# Side-chain edits to a minibinder for an XRE-family transcriptional regulator

A protein surface that mixes leucine and isoleucine with threonine, serine and histidine poses an awkward chemical problem. A binder must shield the nonpolar groups from water without crowding them or leaving their polar neighbours unpartnered. The surface considered here belongs to a Sphingomonadales transcriptional regulator with an XRE-family helix-turn-helix domain, and the binder is a helical protein of 92 residues.

Target sequence: MLQIIGATIRRLREQSGLSQEAFAQAADLDRSFYGRVERGTQNIALTTLCIVASSLKVHPSELLADLTNADISKLKPSRRRQNAAK

Starting binder: SDDDNIEIAKKILELFKEEYGDDLELDEDEEEEMIEIMAIIVGFLKEYGPEGIARLRRVVELFRENGQDELDADLVEKAADLVEDFFEDNNQ

Predicted complex (target, then binder):
Amino acid sequence: MLQIIGATIRRLREQSGLSQEAFAQAADLDRSFYGRVERGTQNIALTTLCIVASSLKVHPSELLADLTNADISKLKPSRRRQNAAK
Amino acid sequence: SDDDNIEIAKKILELFKEEYGDDLELDEDEEEEMIEIMAIIVGFLKEYGPEGIARLRRVVELFRENGQDELDADLVEKAADLVEDFFEDNNQ
């Protein structure tokens, strides 16, 4: 599930022509954190989803387009924000 | 673009504080995050019209229905409320 979101993000980033590092820098996200988002090994807070979607110039719902409601139920609640360090 | 949206978001937050006082009680880091998210939502409104906010609210609802009751969902929804209220009040 997070892997499906991460794959969509990676595809859209590659279409924009930016490297992982360049995109993370443009979005003001830590490169290592962003790499985990693309690989689907990082829980994604709603605020992070909005930031990534905005930087990709898409709506956040487009990052979820390949998910079912059952896949969304596997997202774990975040006890704290998991935004990248500045 | 992003700079304009940030200025709009700052104005929206200032107007909210004037009308309702400091009900949010946000520290400086939380205010910066609120402004950033509001500016993004202003961008969605400009790009997609009111549907941009409506679709975002559906994303928030999906997160809540799946046990997402964290401050992130509340912050995004509050930011959407403030942006929507501002543009309704200033609609020509």

All structures and outcomes below are computational predictions, and none comes from an assay. Each variant is built on and compared with the parent, the best design up to that point. Edits always refer to the binder.

## G52Q and R55H

Both positions lie in binder helix 3, where the G52 backbone hydrogen-bonds to target H59 and R55 rests against the same histidine. In the prediction, this variant looks like a far worse binder than the parent. It has no reliable placement on the target. Glutamine may crowd a close backbone approach, or histidine may replace arginine poorly, and the edits cannot be separated.

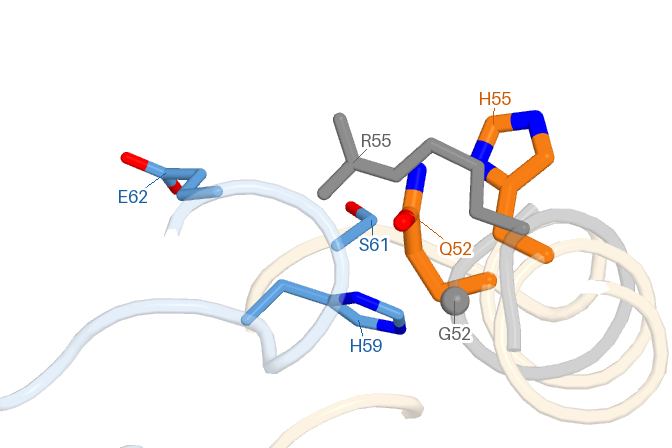
R55H and G52Q near target H59, S61 and E62, with old side chains in gray, new ones in orange and target residues in blue. Dashes in these pictures mark polar contacts in a single prediction; the description keeps to bonds found in a majority of the models.

## A73V

A73, in helix 4, only grazes target L46. Where A73V is made, the predicted affinity climbs, and the variant becomes the parent. Valine still meets L46 lightly, but binder V76 now lies against target T47, while binder Q68 loses its hydrogen bond to the backbone of target K76. The larger nonpolar group may shift helix 4 into a better fit, since its own contact explains little.

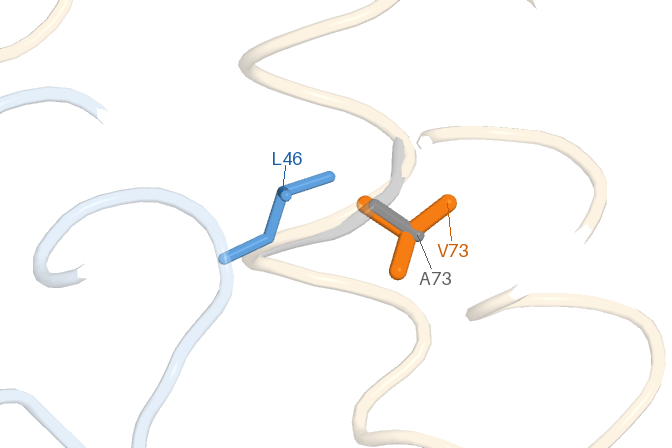
A73V beside target L46.

## Y48H and N66S

Y48, in helix 2, lies against target H59 and hydrogen-bonds to its backbone, while N66, in helix 3, brushes target L75. Following these edits, the binder is expected to hold the target about as tightly as the parent, which is retained. H48 keeps the contact with H59 without the hydrogen bond, S66 settles against target L75, and binder R55 gains a salt bridge to target E62. The tyrosine's hydrogen bond appears dispensable, or else the gains offset its loss.

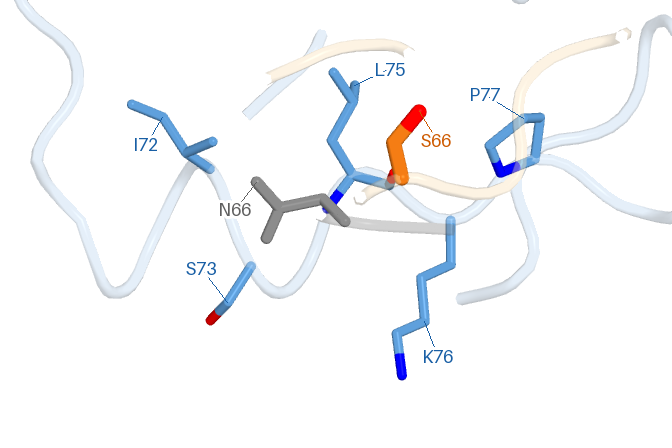
N66S with target I72, S73, L75, K76 and P77.

## D69N, D72N and V76Q

Loop residue D69 has no lasting contact with the target. In helix 4, D72 meets target A45 and T47, and V76 covers target L46 and T47. With these edits the computed affinity falls sharply, and no trustworthy complex emerges. A polar glutamine against L46 is a plausible cause, although removing two negative charges could also contribute.

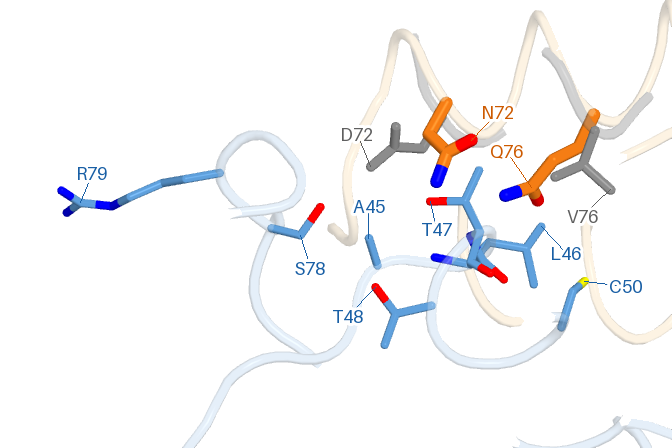
D72N and V76Q, with the variant laid onto the earlier design's pose, near target A45, L46, T47 and C50.

## V59Y and Q68I

V59, in helix 3, sits against target S61 and L64, whereas loop residue Q68 makes no persistent contact in this parent. The modelled complex is likely far looser than the parent's, and its geometry is uncertain. A tyrosine ring is probably too large for the space valine fills, but an effect of isoleucine on the loop cannot be excluded.

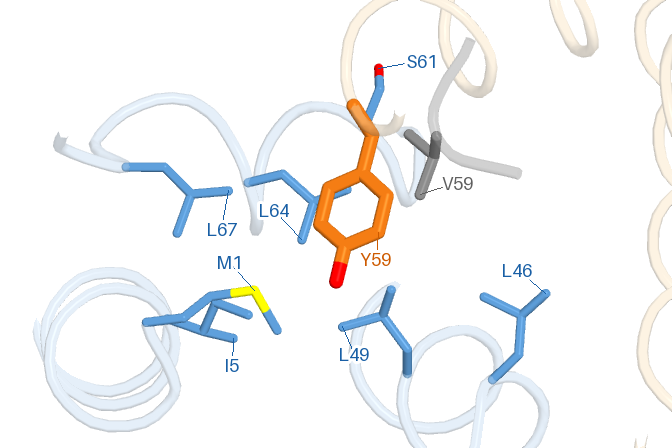
V59Y among target L46, L49, S61 and L64.

## I40V and Y48R

In helix 2, I40 contacts target I51 and S54, and Y48 holds its ring and hydrogen bond against target H59. This variant looks like a worse binder in the model and is set aside. V40 merely skims S54, and R48 only skims target K57, V58 and H59. Binder I37, I41 and L56 gain contacts with target I51, C50 and P60, respectively, but these seem not to repay the shorter side chain and the missing ring.

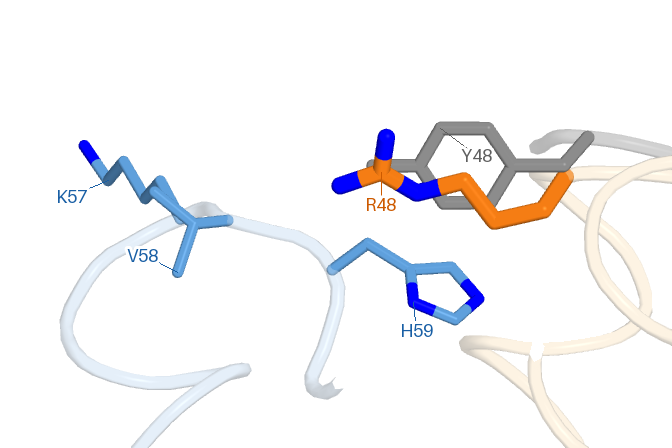
Y48R near target K57, V58 and H59, with the old binder laid onto the new pose.

## E33D and L56E

E33, in helix 2, lightly touches target T47, and L56, in helix 3, lies at the fringe of target C50, H59 and P60. Where both edits are made, predicted affinity drops steeply, and the binder finds no dependable position. Glutamate at 56 may put a charge where water is scarce, disturbing the interface or the binder's fold. The shorter reach of aspartate at 33 could matter too.

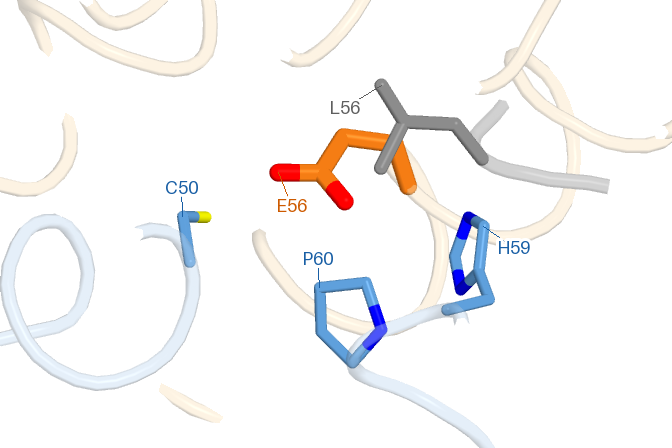
L56E near target C50, H59 and P60.

## I40M, G52S and E65A

I40 meets target I51 and S54, the G52 backbone bonds to target H59, and E65, in helix 3, has no regular partner. Following these edits, the binder is predicted to bind about as tightly as the parent, so none is carried forward. M40 lies on target C50 and I51, S52 keeps the backbone bond, and A65 stays clear. Binder Y48 gains hydrogen bonds to the backbone of target K57 and V58, while binder V76 leaves target T47. Position 52 apparently has room for a small side chain.

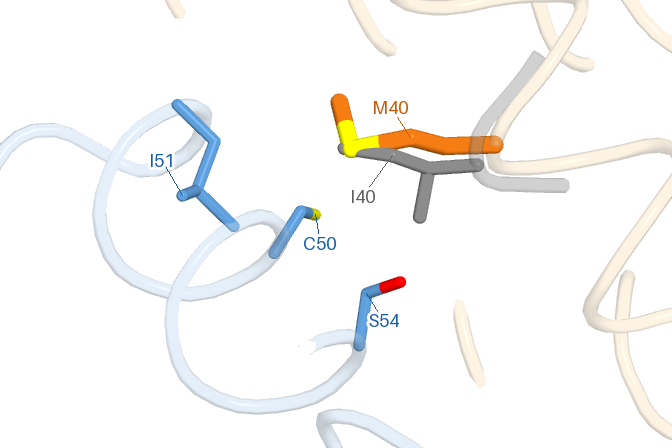
I40M with target C50, I51 and S54.

## L24V, N66Q and V73E

Loop residue L24 has no sustained target contact, N66 brushes target L75, and V73 grazes target L46. Through these edits the computed affinity holds roughly steady, and the parent stays. Neither V24 nor Q66 engages the target, but E73 rests against L46. Glutamate's methylene groups may supply that contact while its charge remains in water, suggesting that position 73 need not be wholly nonpolar.

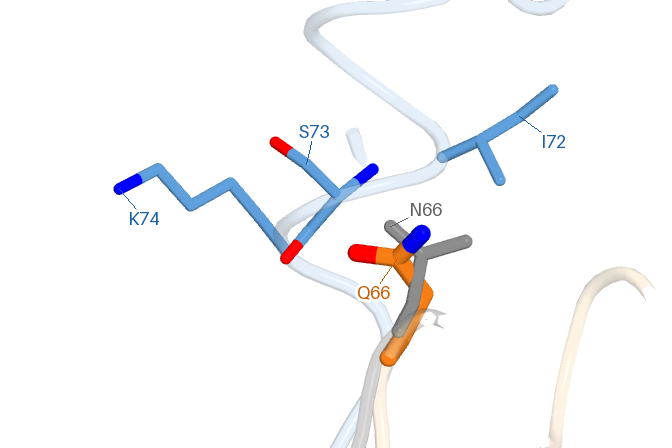
N66Q near target I72, S73 and K74.

## Q68S and L75I

Q68 has no stable contact, and binder L75, in helix 4, just reaches target T47. The predicted complex is likely little different in strength from the parent's, and the edits are not kept. S68 brushes target P77, I75 makes no lasting contact, and binder V76 gains target C50. Both edited positions seem peripheral enough to absorb these changes.

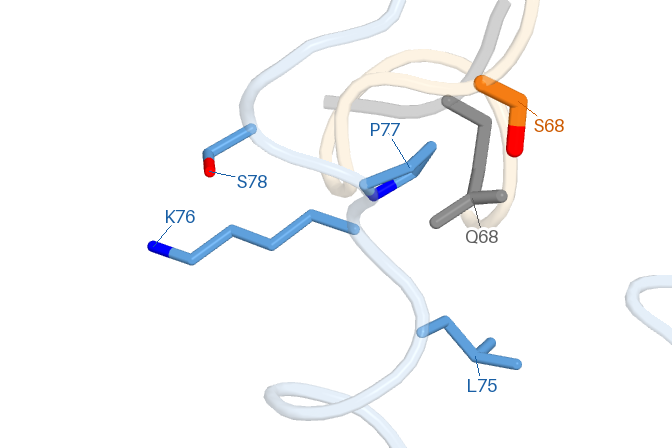
Q68S beside target L75, K76, P77 and S78.

## L62I and E65A

In helix 3, L62 lightly touches target L64 and I72, and E65 has no consistent partner. This variant looks like a better binder in the prediction and becomes the parent. I62 sits firmly against L64, and A65 grazes target K76 and R81. Isoleucine's branching may fit this nonpolar patch better. E65A appeared earlier in a neutral combination, which points toward L62I without isolating it.

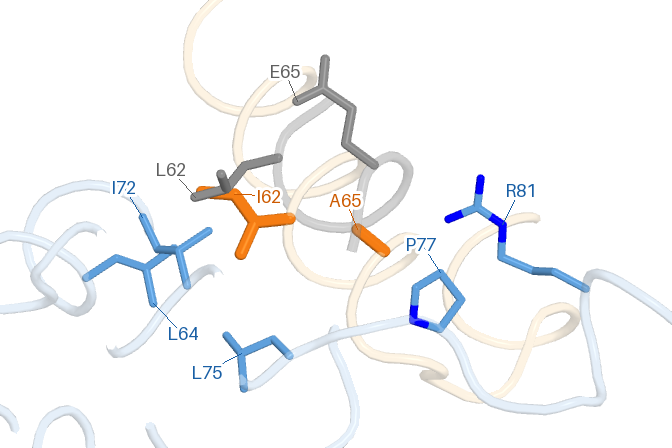
L62I and E65A with target L64, I72, L75, P77 and R81.

## N66M

In the new parent, N66 rests against target M1 and L75. Where N66M is made, predicted affinity is essentially preserved, and the parent is unchanged. Methionine keeps the same partners and binder V73 closes on target L46, but binder D72 loses its hydrogen bonds to target T47. With serine and glutamine also tolerated in earlier combinations, position 66 seems to have little chemical preference.

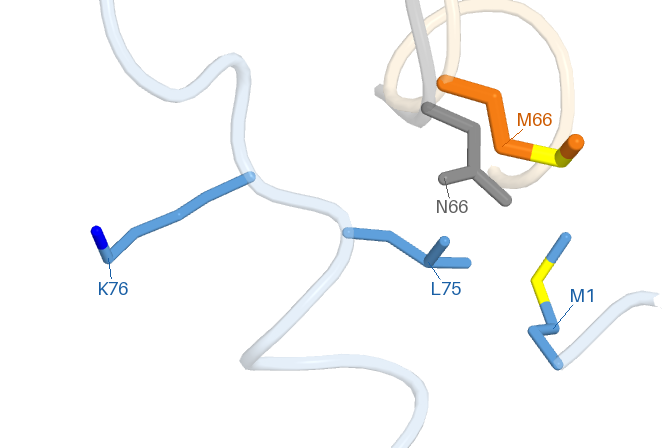
N66M with target M1, L75 and K76.

## I40M

I40 now spans target C50, I51 and S54. Following this single edit, the binder is expected to bind less tightly, and the variant is dropped. M40 keeps C50 and I51 but loses S54. At target T47, the hydrogen bond from binder E33 and the contact with binder V76 also disappear. In these surroundings, flexible methionine seems to seat helix 2 less well than isoleucine.

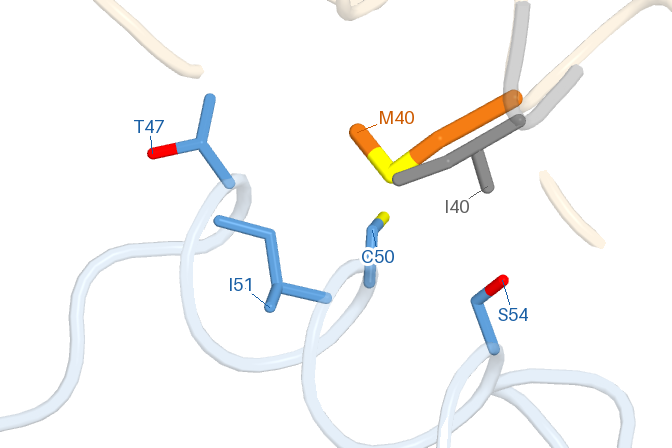
I40M near target T47, C50, I51 and S54.

## V59L, F63M and L75I

In helix 3, V59 contacts target S61 and L64, and F63 lies among target M1, L46 and L49. Binder L75 grazes target T47. Through these edits the modelled affinity falls a long way. L59 reaches target L46, P60 and L64, M63 keeps only L46, and I75 has no steady partner. Although binder V73 gains L46, binder V60 and D72 lose it, and I62 loses target L64. Since L75I was tolerated before, the likelier cause is extra bulk at 59, loss of the ring at 63, or both.

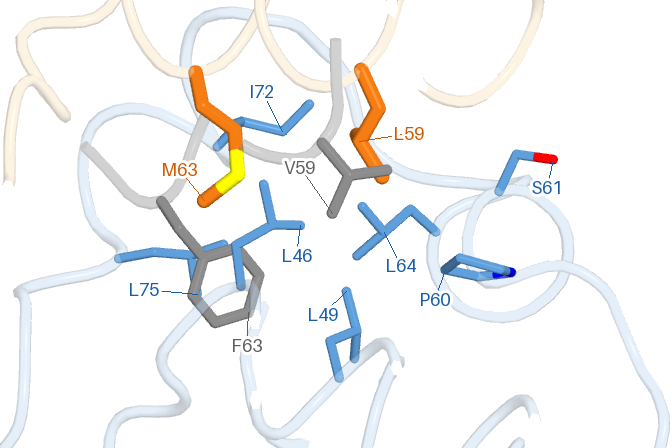
V59L and F63M among target L46, L49, P60, S61 and L64.

## I40M, F44W and D72K

In helix 2, I40 covers target C50, I51 and S54, and F44 meets target H59 and P60. D72 lies along target A45, L46 and T47, hydrogen-bonding to the backbone of the last two and to the T47 side chain. The predicted complex is likely tighter than the parent's, and all three edits are carried forward.

M40 retains the isoleucine's partners, and W44 adds C50 to those of phenylalanine. K72 rests on A45 and T47 without the aspartate's hydrogen bonds. Binder V73 gains target L46, while Y48 loses its bond to the H59 backbone. Because I40M alone was unfavorable, the gain probably involves the broader ring at 44, the lysine at 72, or their interplay with methionine.

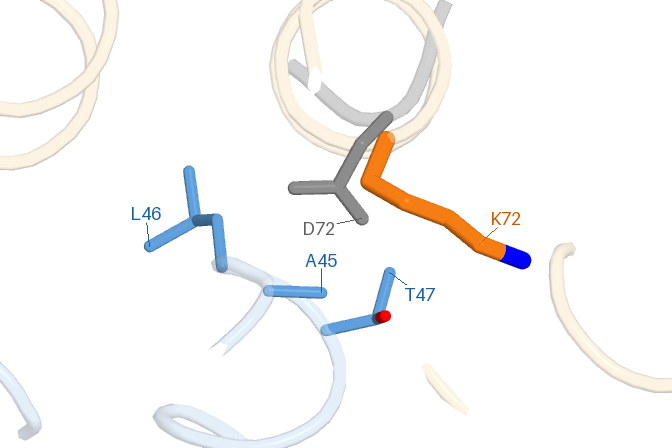
D72K beside target A45, L46 and T47.

## L15I

L15, in helix 1, makes no lasting target contact. The variant looks like neither a better nor a worse binder in the model, so the parent stands. I15 likewise stays off the interface, as expected of a conservative exchange away from the site.

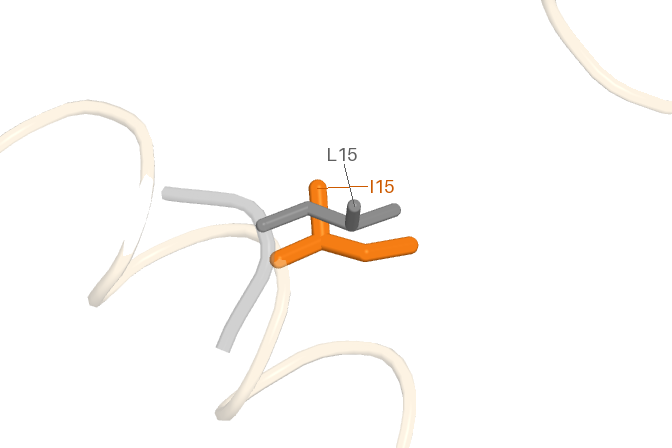
L15I, with no target residue close enough to be drawn.

## The resulting design and the preferences of the site

The best design carries I40M, F44W, L62I, E65A, D72K and A73V. It is predicted to bind far better than the starting binder, with a confidently modelled interface.

Final binder: SDDDNIEIAKKILELFKEEYGDDLELDEDEEEEMIEIMAMIVGWLKEYGPEGIARLRRVVEIFRANGQDELKVDLVEKAADLVEDFFEDNNQ

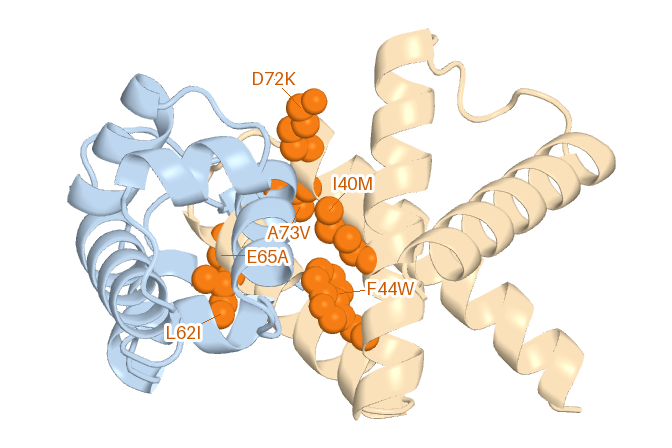
The whole final complex, with the target in pale blue, the binder in pale orange and side chains that differ from the start as orange spheres.

The predictions favor a closely fitted nonpolar centre on binder helix 3. Compact V59 meets target S61 and L64, branched I62 meets target L64 and I72, and aromatic F63 covers target I44, L46, L49 and L64. Binder V60, V73 and V76 further enclose target L46, while E33, I37 and K72 adjoin target T47.

On helix 2, the predictions favor a large aromatic at 44 over target C50, H59 and P60, and a ring at 48 against H59. Position 40 suits a sizeable nonpolar side chain, with methionine appearing in an improvement only alongside W44 and K72. A small residue at 52 keeps the backbone near target H59, with binder R55 beside it. Positions 66 and 73 are more permissive, and the hydrogen bonds from Y48 and D72 appear expendable.

The changes to avoid, each inferred from combined edits, are more bulk at 52 than serine provides, enlargement at 59, shortening at 40, loss of the ring at 48 or 63, a charge at 56 and a polar side chain at 76.